The target is a DinB-like domain-containing protein from Sphingobacteriaceae.

Target sequence: MSNLLIQNLVKQLQDVQDGDLWLDENFIKKIDTLTPEQALTRPIPDIHSVAEIVSHLLEWRRDCIRKLQGQKSTLTIESNENWRSNNELKQIGWKKLKDDFYASQYHLIRLIEIRDDAFLAQECGTYTFQALLEGMIHHDLYHLGQIGISIKLLKVHGLLK

Starting nanobody, numbered sequentially along its chain: QVQLQESGGGLVQAGGSLRLSCAASGTSDRLVAAGWYRQAPGKEREFVATIFSDGDTIYADSVKGRFTISRDNAKNTVYLQMNSLKPEDTAVYYCAVYGTRIRSGSYWGQGTQVTVSS

Predicted starting complex, target first:
């Protein structure tokens, strides 16, 4: 059975976290060395903190993991978990949030890496698993860009060198 | 450097049980996942089970319902409870642990032999 599409998706998911993307960025490079203060500070009032963005990514990745396991999706754009507040995230802690975020990508990869390409054509609600997983990569990259802007703004304000 | 010590393998009759242990030492990094793989003679190493730092678990279909992975966070120790063992479970079982990075955080133990006789 062919698994070339699976291998491609796995490589992209790995690369977004700690690999060599063409854009020369990944999540580890952007967030691993941030202090709790840096991660939990909104660079300006209307722009999410890095921690808020990481929590948002984590929750949608957990929703994807539930779908891959045949469970009902419970996350919506109206859910509190979609965008947890900085105060809640301070209680959780930046180190735990970051470690859970890293672990969730490994979890996602483990669920799909043993599959063949035929699995990707199966429906997941109104779209295929291929569309879902491609969407997760797009979502990662979209927010990686936002994290980049947040970090640049922290530098402008002197909270980061 | 991470050191992994696997134990608990041995010879057991079909239908029996074994409990494997894997103790990790020598790291200040938080381990975000740990798991078990196995390799039977003449076969590729195959995935058995993984446990993540948030407590979620994944099992290979061939062991689901018979094997249970668990961890003791305080001891950095991972366990594999193997029940209803079959001759096809005969293999060297390897522990693997993962740090915060997918590619550079994988460490492997020396393996422990499990032999299931008819």
């Amino acid at each position: 059975m062919s698994n070339l599409l699976i291998q491609n998706l796995v490589k992209q998911l790995q690369d977004v976290q700690d690999g060599d993307l063409w854009l020369d960025e990944n999540f580890i490079k952007k967030i691993d060395t941030l202090t709790p203060e840096q991660a939990l500070t909104r660079p300006i009032p209307d722009i999410h903190s890095v921690a808020e963005i990481v929590s948002h990514l984590l929750e949608w990745r957990r929703d994807c993991i539930r779908k891959l396991q045949g469970q009902k999706s419970t996350l919506t754009i109206e859910s509190n978990e979609n965008w947890r507040s900085n105060n809640e995230l301070k209680q959780i802690g930046w180190k735990k949030l970051k470690d859970d975020f890293y672990a969730s990508q490994y979890h996602l990869i483990r669920l799909i890496e043993i599959r063949d390409d035929a699995f990707l054509a199966q429906e997941c609600g109104t779209y295929t698993f291929q569309a879902l997983l491609e969407g997760m990569i797009h979502h990662d990259l979209y927010h990686l860009g936002q994290i980049g802007i947040s970090i640049k703004l922290l530098k402008v304000h002197g909270l980061l060198k | 450097q991470v050191q992994l010590q696997e134990s608990g393998g041995g010879l057991v009759q079909a239908g029996g049980s074994l409990r494997l242990s894997c103790a990790a030492s020598g790291t200040s990094d938080r381990l975000v996942a740990a798991g078990w793989y196995r390799q039977a003679p003449g076969k590729e190493r195959e995935f058995v089970a993984t446990i993540f730092s948030d407590g979620d678990t994944i099992y290979a279909d061939s062991v689901k319902g018979r094997f249970t992975i668990s961890r003791d966070n305080a001891k950095n120790t991972v366990y594999l409870q193997m029940n209803s063992l079959k001759p096809e479970d005969t293999a060297v079982y390897y522990c693997a642990v993962y740090g915060t990075r997918i590619r550079s955080g994988s460490y492997w133990g020396q393996g422990t032999q499990v032999t299931v006789s008819s």

All structures here are modeled, and each verdict on binding is a prediction drawn from those models, not a measurement.

## Round 1

Problem: The starting nanobody is the first reference. What does F52I+R101Y, in CDR2 and CDR3, do to it?

Solution: The pair is computed to be unfavorable. Neither design docks convincingly, so contacts cannot explain the difference.

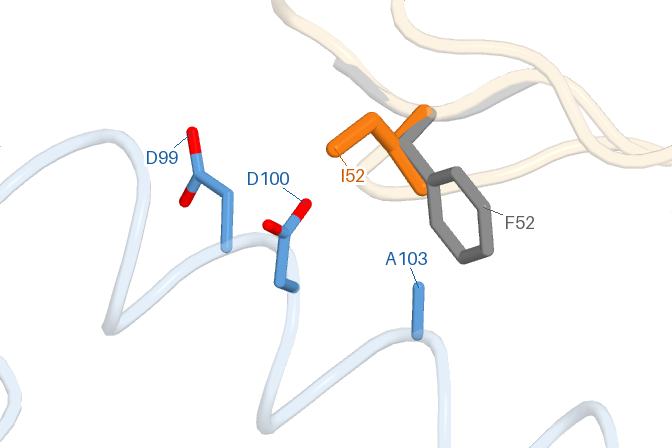
F52I near target Asp99, Asp100 and Ala103, with the old binder overlaid on the new pose (old side chain gray, new orange, target blue). In every panel, a dashed line is a polar contact in that particular model; the discussion ignores those that don't recur across predictions.

## Round 2

Problem: How does I102L+R103S, within CDR3, fare?

Solution: It is computed to be unfavorable. A positive charge is removed, but with placement still uncertain, its role is unknown.

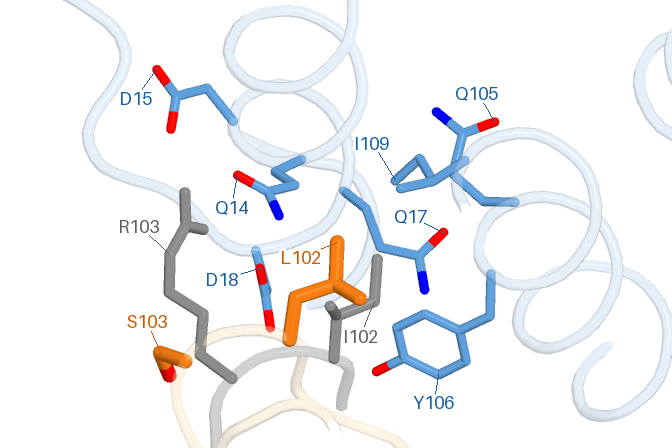
I102L+R103S beside target Gln14, Asp15, Gln17 and Asp18.

## Round 3

Problem: What follows from R30L+F52Y, in CDR1 and CDR2?

Solution: The computed effect is unfavorable. Trading a charge for a hydrophobic group and adding a ring hydroxyl yields no reliable pose to interpret.

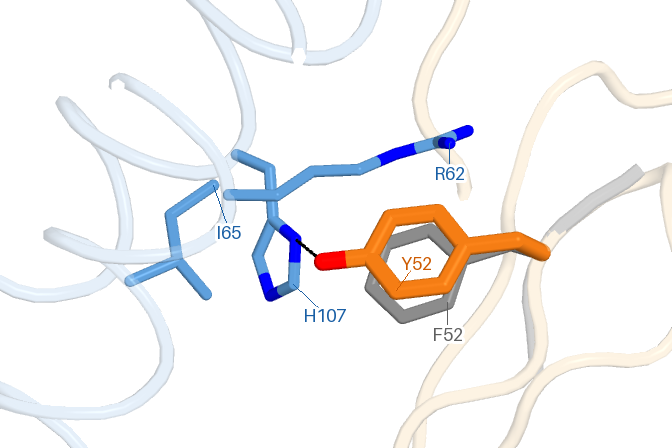
F52Y near target Arg62, Ile65 and His107, with the old binder overlaid.

## Round 4

Problem: What about R30S+F52I at the same positions?

Solution: These smaller side chains are also computed to be unfavorable. Docking remains unresolved, and the starting nanobody stays the reference.

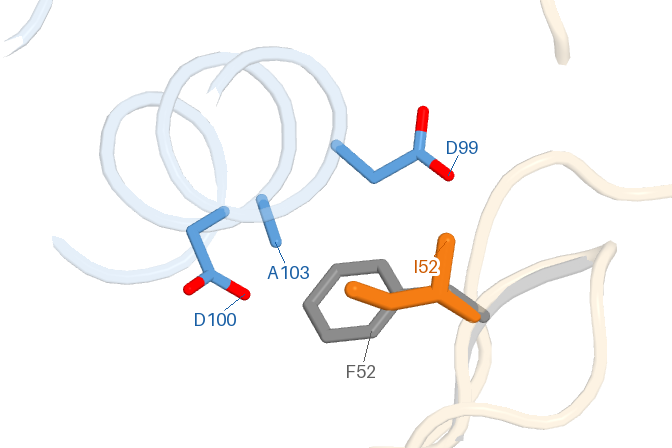
F52I near target Asp99, Asp100 and Ala103, with the old binder overlaid.

## Round 5

Problem: How does CDR3 respond to Y98H+T100A?

Solution: The pair is computed to be favorable and becomes the reference. A credible pose emerges. Binder His98 rests against target Tyr106 and hydrogen-bonds to it, while binder Ala100 touches target Tyr102 and makes a backbone hydrogen bond to target Gln17. Smaller side chains may let the loop approach these helices, though neither change is tested alone.

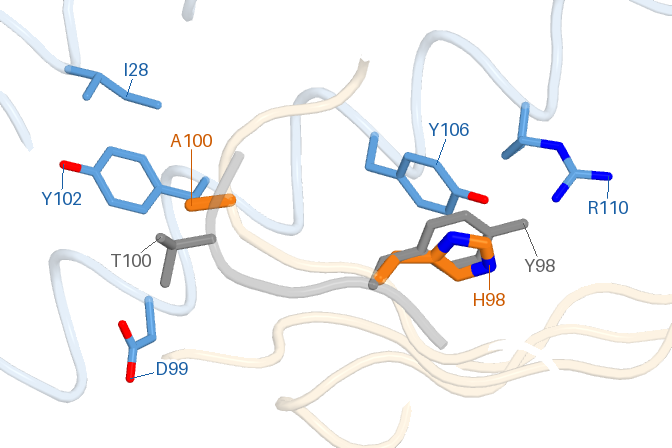
Y98H+T100A with target Tyr102, Tyr106 and Arg110.

## Round 6

Problem: What happens with F52Q+A100N?

Solution: This is computed to be strongly unfavorable. In the reference, binder Phe52 lies against target Tyr106 and His107, and binder Ala100 against target Tyr102. The variant has no dependable pose. Polar amides may suit these ring surfaces poorly, but either change could be responsible.

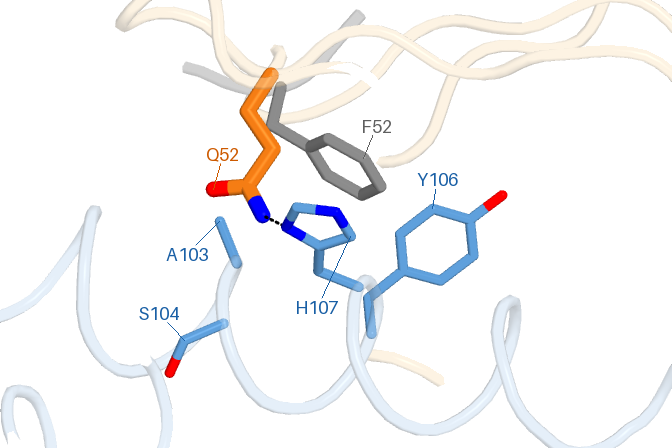
F52Q beside target Ala103, Tyr106 and His107.

## Round 7

Problem: Where does F52Y+I102G lead?

Solution: The computed result is strongly unfavorable, and docking becomes uncertain. Binder Ile102 normally nestles against target Gln14 and Gln17, with a backbone hydrogen bond to target Asp18. Glycine removes that side chain and may loosen CDR3, although the added hydroxyl at 52 could also matter.

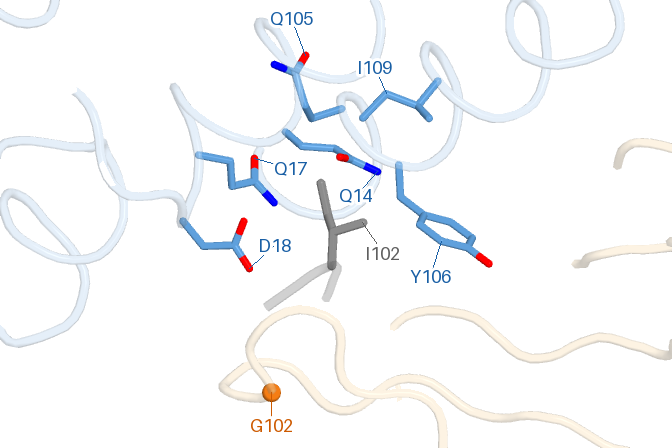
I102G near target Gln14, Gln17 and Asp18, with the variant overlaid on the earlier pose.

## Round 8

Problem: What is the effect of V32M+F52T?

Solution: It is computed to be roughly neutral, so the reference stands. In CDR1, Val32 touches target Ala103, whereas the longer methionine also reaches target Asp99, Tyr102 and Tyr106. Binder Thr52 keeps target His107 but loses Tyr106. Gains and losses may cancel, even with new contacts elsewhere to target Gln105, Leu111 and Ile114.

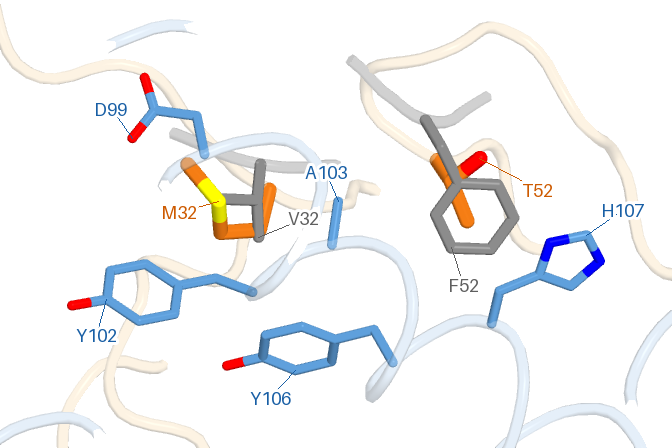
V32M+F52T with target Asp99, Tyr102, Ala103, Tyr106 and His107.

## Round 9

Problem: How does F52I+D56S, within CDR2, compare?

Solution: Computed to be strongly favorable, it becomes the reference. Binder Ile52 keeps both of phenylalanine's partners, target Tyr106 and His107. Binder Ser56 only grazes His107, which aspartate contacted more fully. Binder Val32, Ile58 and Ile102 gain target Tyr106, Leu111 and Gln105, respectively, while binder Asp54 loses its salt bridge to target Arg62.

The nanobody may be settling more snugly against this helix. F52I also appears in rounds 1 and 4, so its value may depend on the accompanying residues.

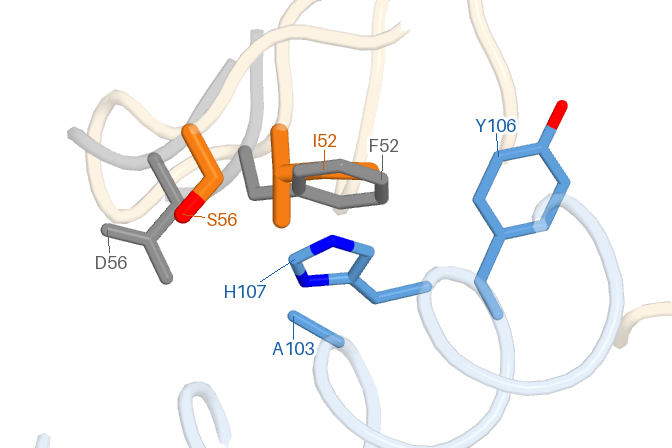
F52I+D56S beside target Ala103, Tyr106 and His107.

## Round 10

Problem: What does I52R+S53A do?

Solution: It is computed to be strongly unfavorable, and the model no longer places the binder reliably. Binder Ser53 only skims target Ala103, so the likelier cause is putting a long, charged arginine where isoleucine meets target Tyr106 and His107. That remains an inference.

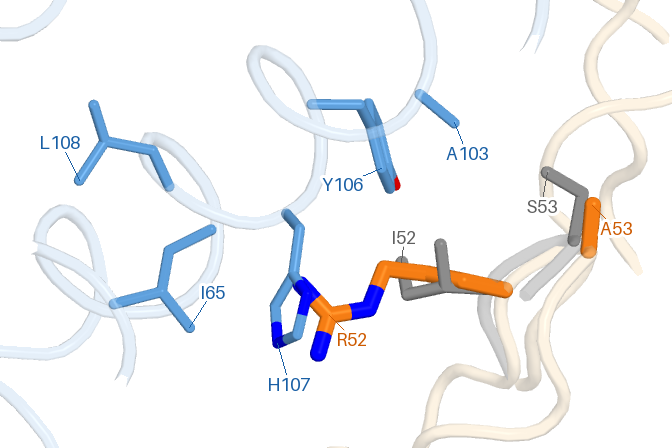
I52R+S53A near target Ala103, Tyr106 and His107, with the variant overlaid on the earlier pose.

## Round 11

Problem: How does I58N+I102L, spanning CDR2 and CDR3, fare?

Solution: Together they are computed to be strongly unfavorable. Binder Ile58 sits against target His107, Arg110 and Leu111, whereas asparagine merely brushes target Gln69 and Leu111. Binder Leu102 keeps isoleucine's contacts and adds target Tyr106, and binder Ile52 gains target Ala103. Lost hydrophobic contact at 58 probably outweighs these additions.

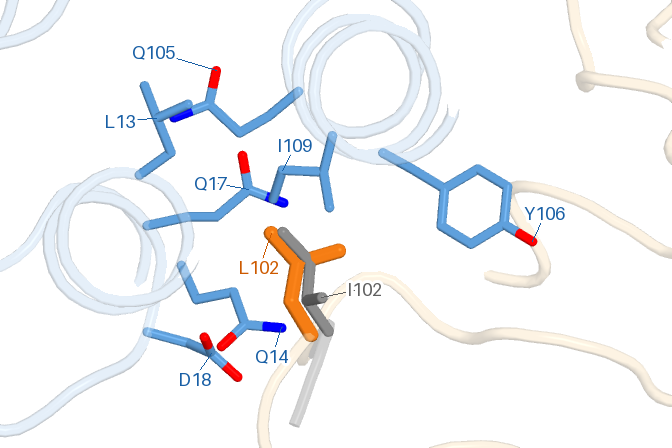
I102L among target Gln14, Gln17, Asp18, Gln105 and Tyr106.

## Round 12

Problem: What comes of I102L+R103N?

Solution: The combination is computed to be favorable and is carried forward. Binder Leu102 again adds target Tyr106. Binder Arg103 forms a salt bridge with target Asp15; asparagine instead hydrogen-bonds to Asp15 and lies against target Asp18, bonding to it too. The backbone bond to Asp18 persists.

A short amide seems to fit this acidic patch, though the changes share the credit. Leucine's presence here also supports I58N as the liability in round 11.

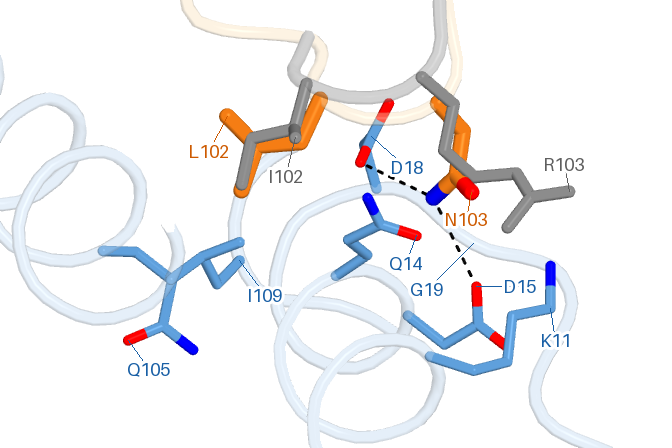
I102L+R103N with target Lys11, Gln14, Asp15 and Asp18.

## Round 13

Problem: What is the effect of L31V+I58V, in CDR1 and CDR2?

Solution: This pair, computed to be favorable, becomes the reference. Neither residue at binder position 31 contacts the target consistently. Binder Val58 gives up target His107 but keeps Arg110 and Leu111. Binder Phe47 gains target Ile114, and binder Thr50 gains Arg110. Unlike asparagine, valine stays hydrophobic, and its smaller size may let neighbors approach. An indirect contribution from L31V remains possible.

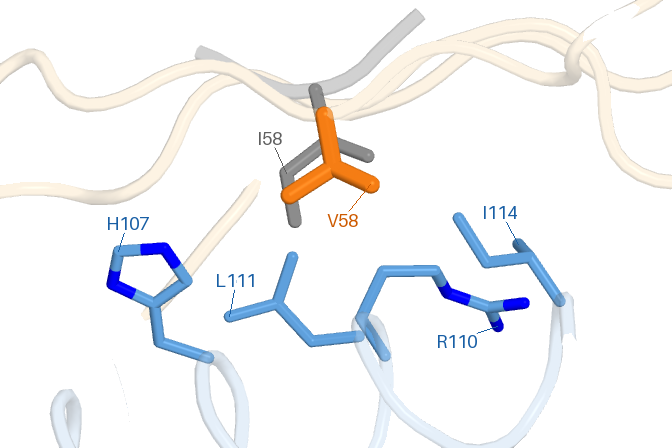
I58V beside target His107, Arg110, Leu111 and Ile114.

## Round 14

Problem: How does S28V+R101Y compare?

Solution: The computed effect is about neutral, and the reference is kept. Binder position 28, in CDR1, makes no lasting contact either way. Binder Tyr101 touches target Asp18 and Ile28 just as arginine does, suggesting that charge is dispensable there. Binder Arg30 loses contact with target Tyr102 without evident net cost.

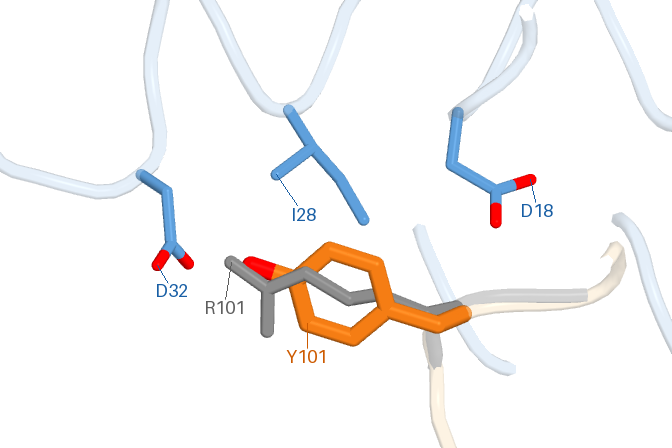
R101Y near target Asp18, Ile28 and Asp32.

## Round 15

Problem: What happens with R30P+T50G, in CDR1 and CDR2?

Solution: The pair is computed to be unfavorable. Binder Arg30 forms salt bridges with target Asp32 and Asp99 and touches target Tyr102, despite the nearby positive charges of target Lys95 and Lys98. Proline only grazes Asp99. Glycine forfeits binder Thr50's contacts with target Tyr106 and Arg110, and binder Asn103 loses a hydrogen bond to the backbone of target Gln14. Losses at either changed position could account for the result.

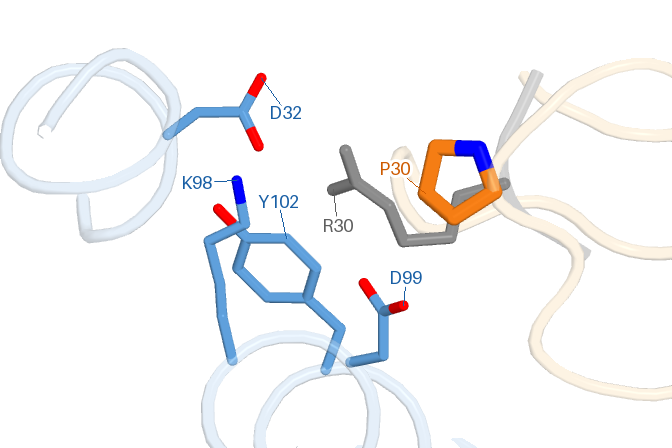
R30P near target Asp32, Lys98, Asp99 and Tyr102.

## What the predictions favor

The best design is the round 13 reference, carrying L31V+F52I+D56S+I58V+Y98H+T100A+I102L+R103N. It has a confidently modeled interface and is predicted to bind far better than the start.

Final sequence: QVQLQESGGGLVQAGGSLRLSCAASGTSDRVVAAGWYRQAPGKEREFVATIISDGSTVYADSVKGRFTISRDNAKNTVYLQMNSLKPEDTAVYYCAVHGARLNSGSYWGQGTQVTVSS

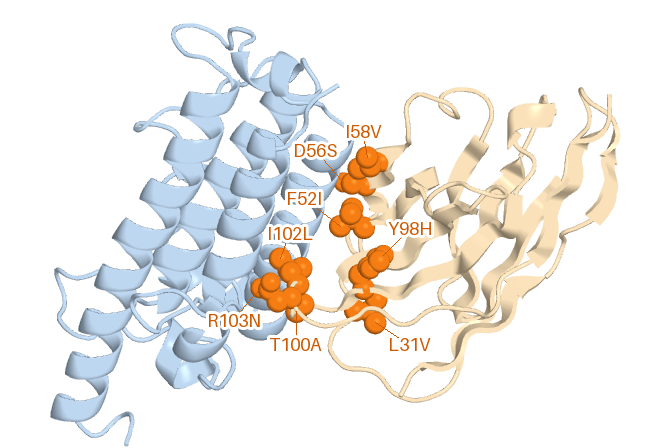
The final complex, with the target pale blue, the binder pale orange and side chains that differ from the start as orange spheres.

The predictions favor covering the target helix from Tyr102 to Ile114 with compact, largely hydrophobic side chains. Binder Val32, Ala33, Thr50 and Ile52 gather around target Tyr106, and binder His98 hydrogen-bonds to it. Binder Val58 and framework Phe47 cover the end bearing target Arg110, Leu111 and Ile114, while framework Tyr37 hydrogen-bonds to Arg110.

In CDR3, they favor a small residue at 100, leucine at 102 to span two target helices, and asparagine at 103 for hydrogen bonds to target Lys11, Gln14, Asp15 and Asp18. Position 101 appears to accept arginine or tyrosine. In CDR1, Arg30 pairs with target Asp32 and Asp99.

The changes to avoid, each judged only as part of a pair, are glutamine, tyrosine or arginine at binder position 52, asparagine at 58 or 100, glycine at 50 or 102, and replacing Arg30.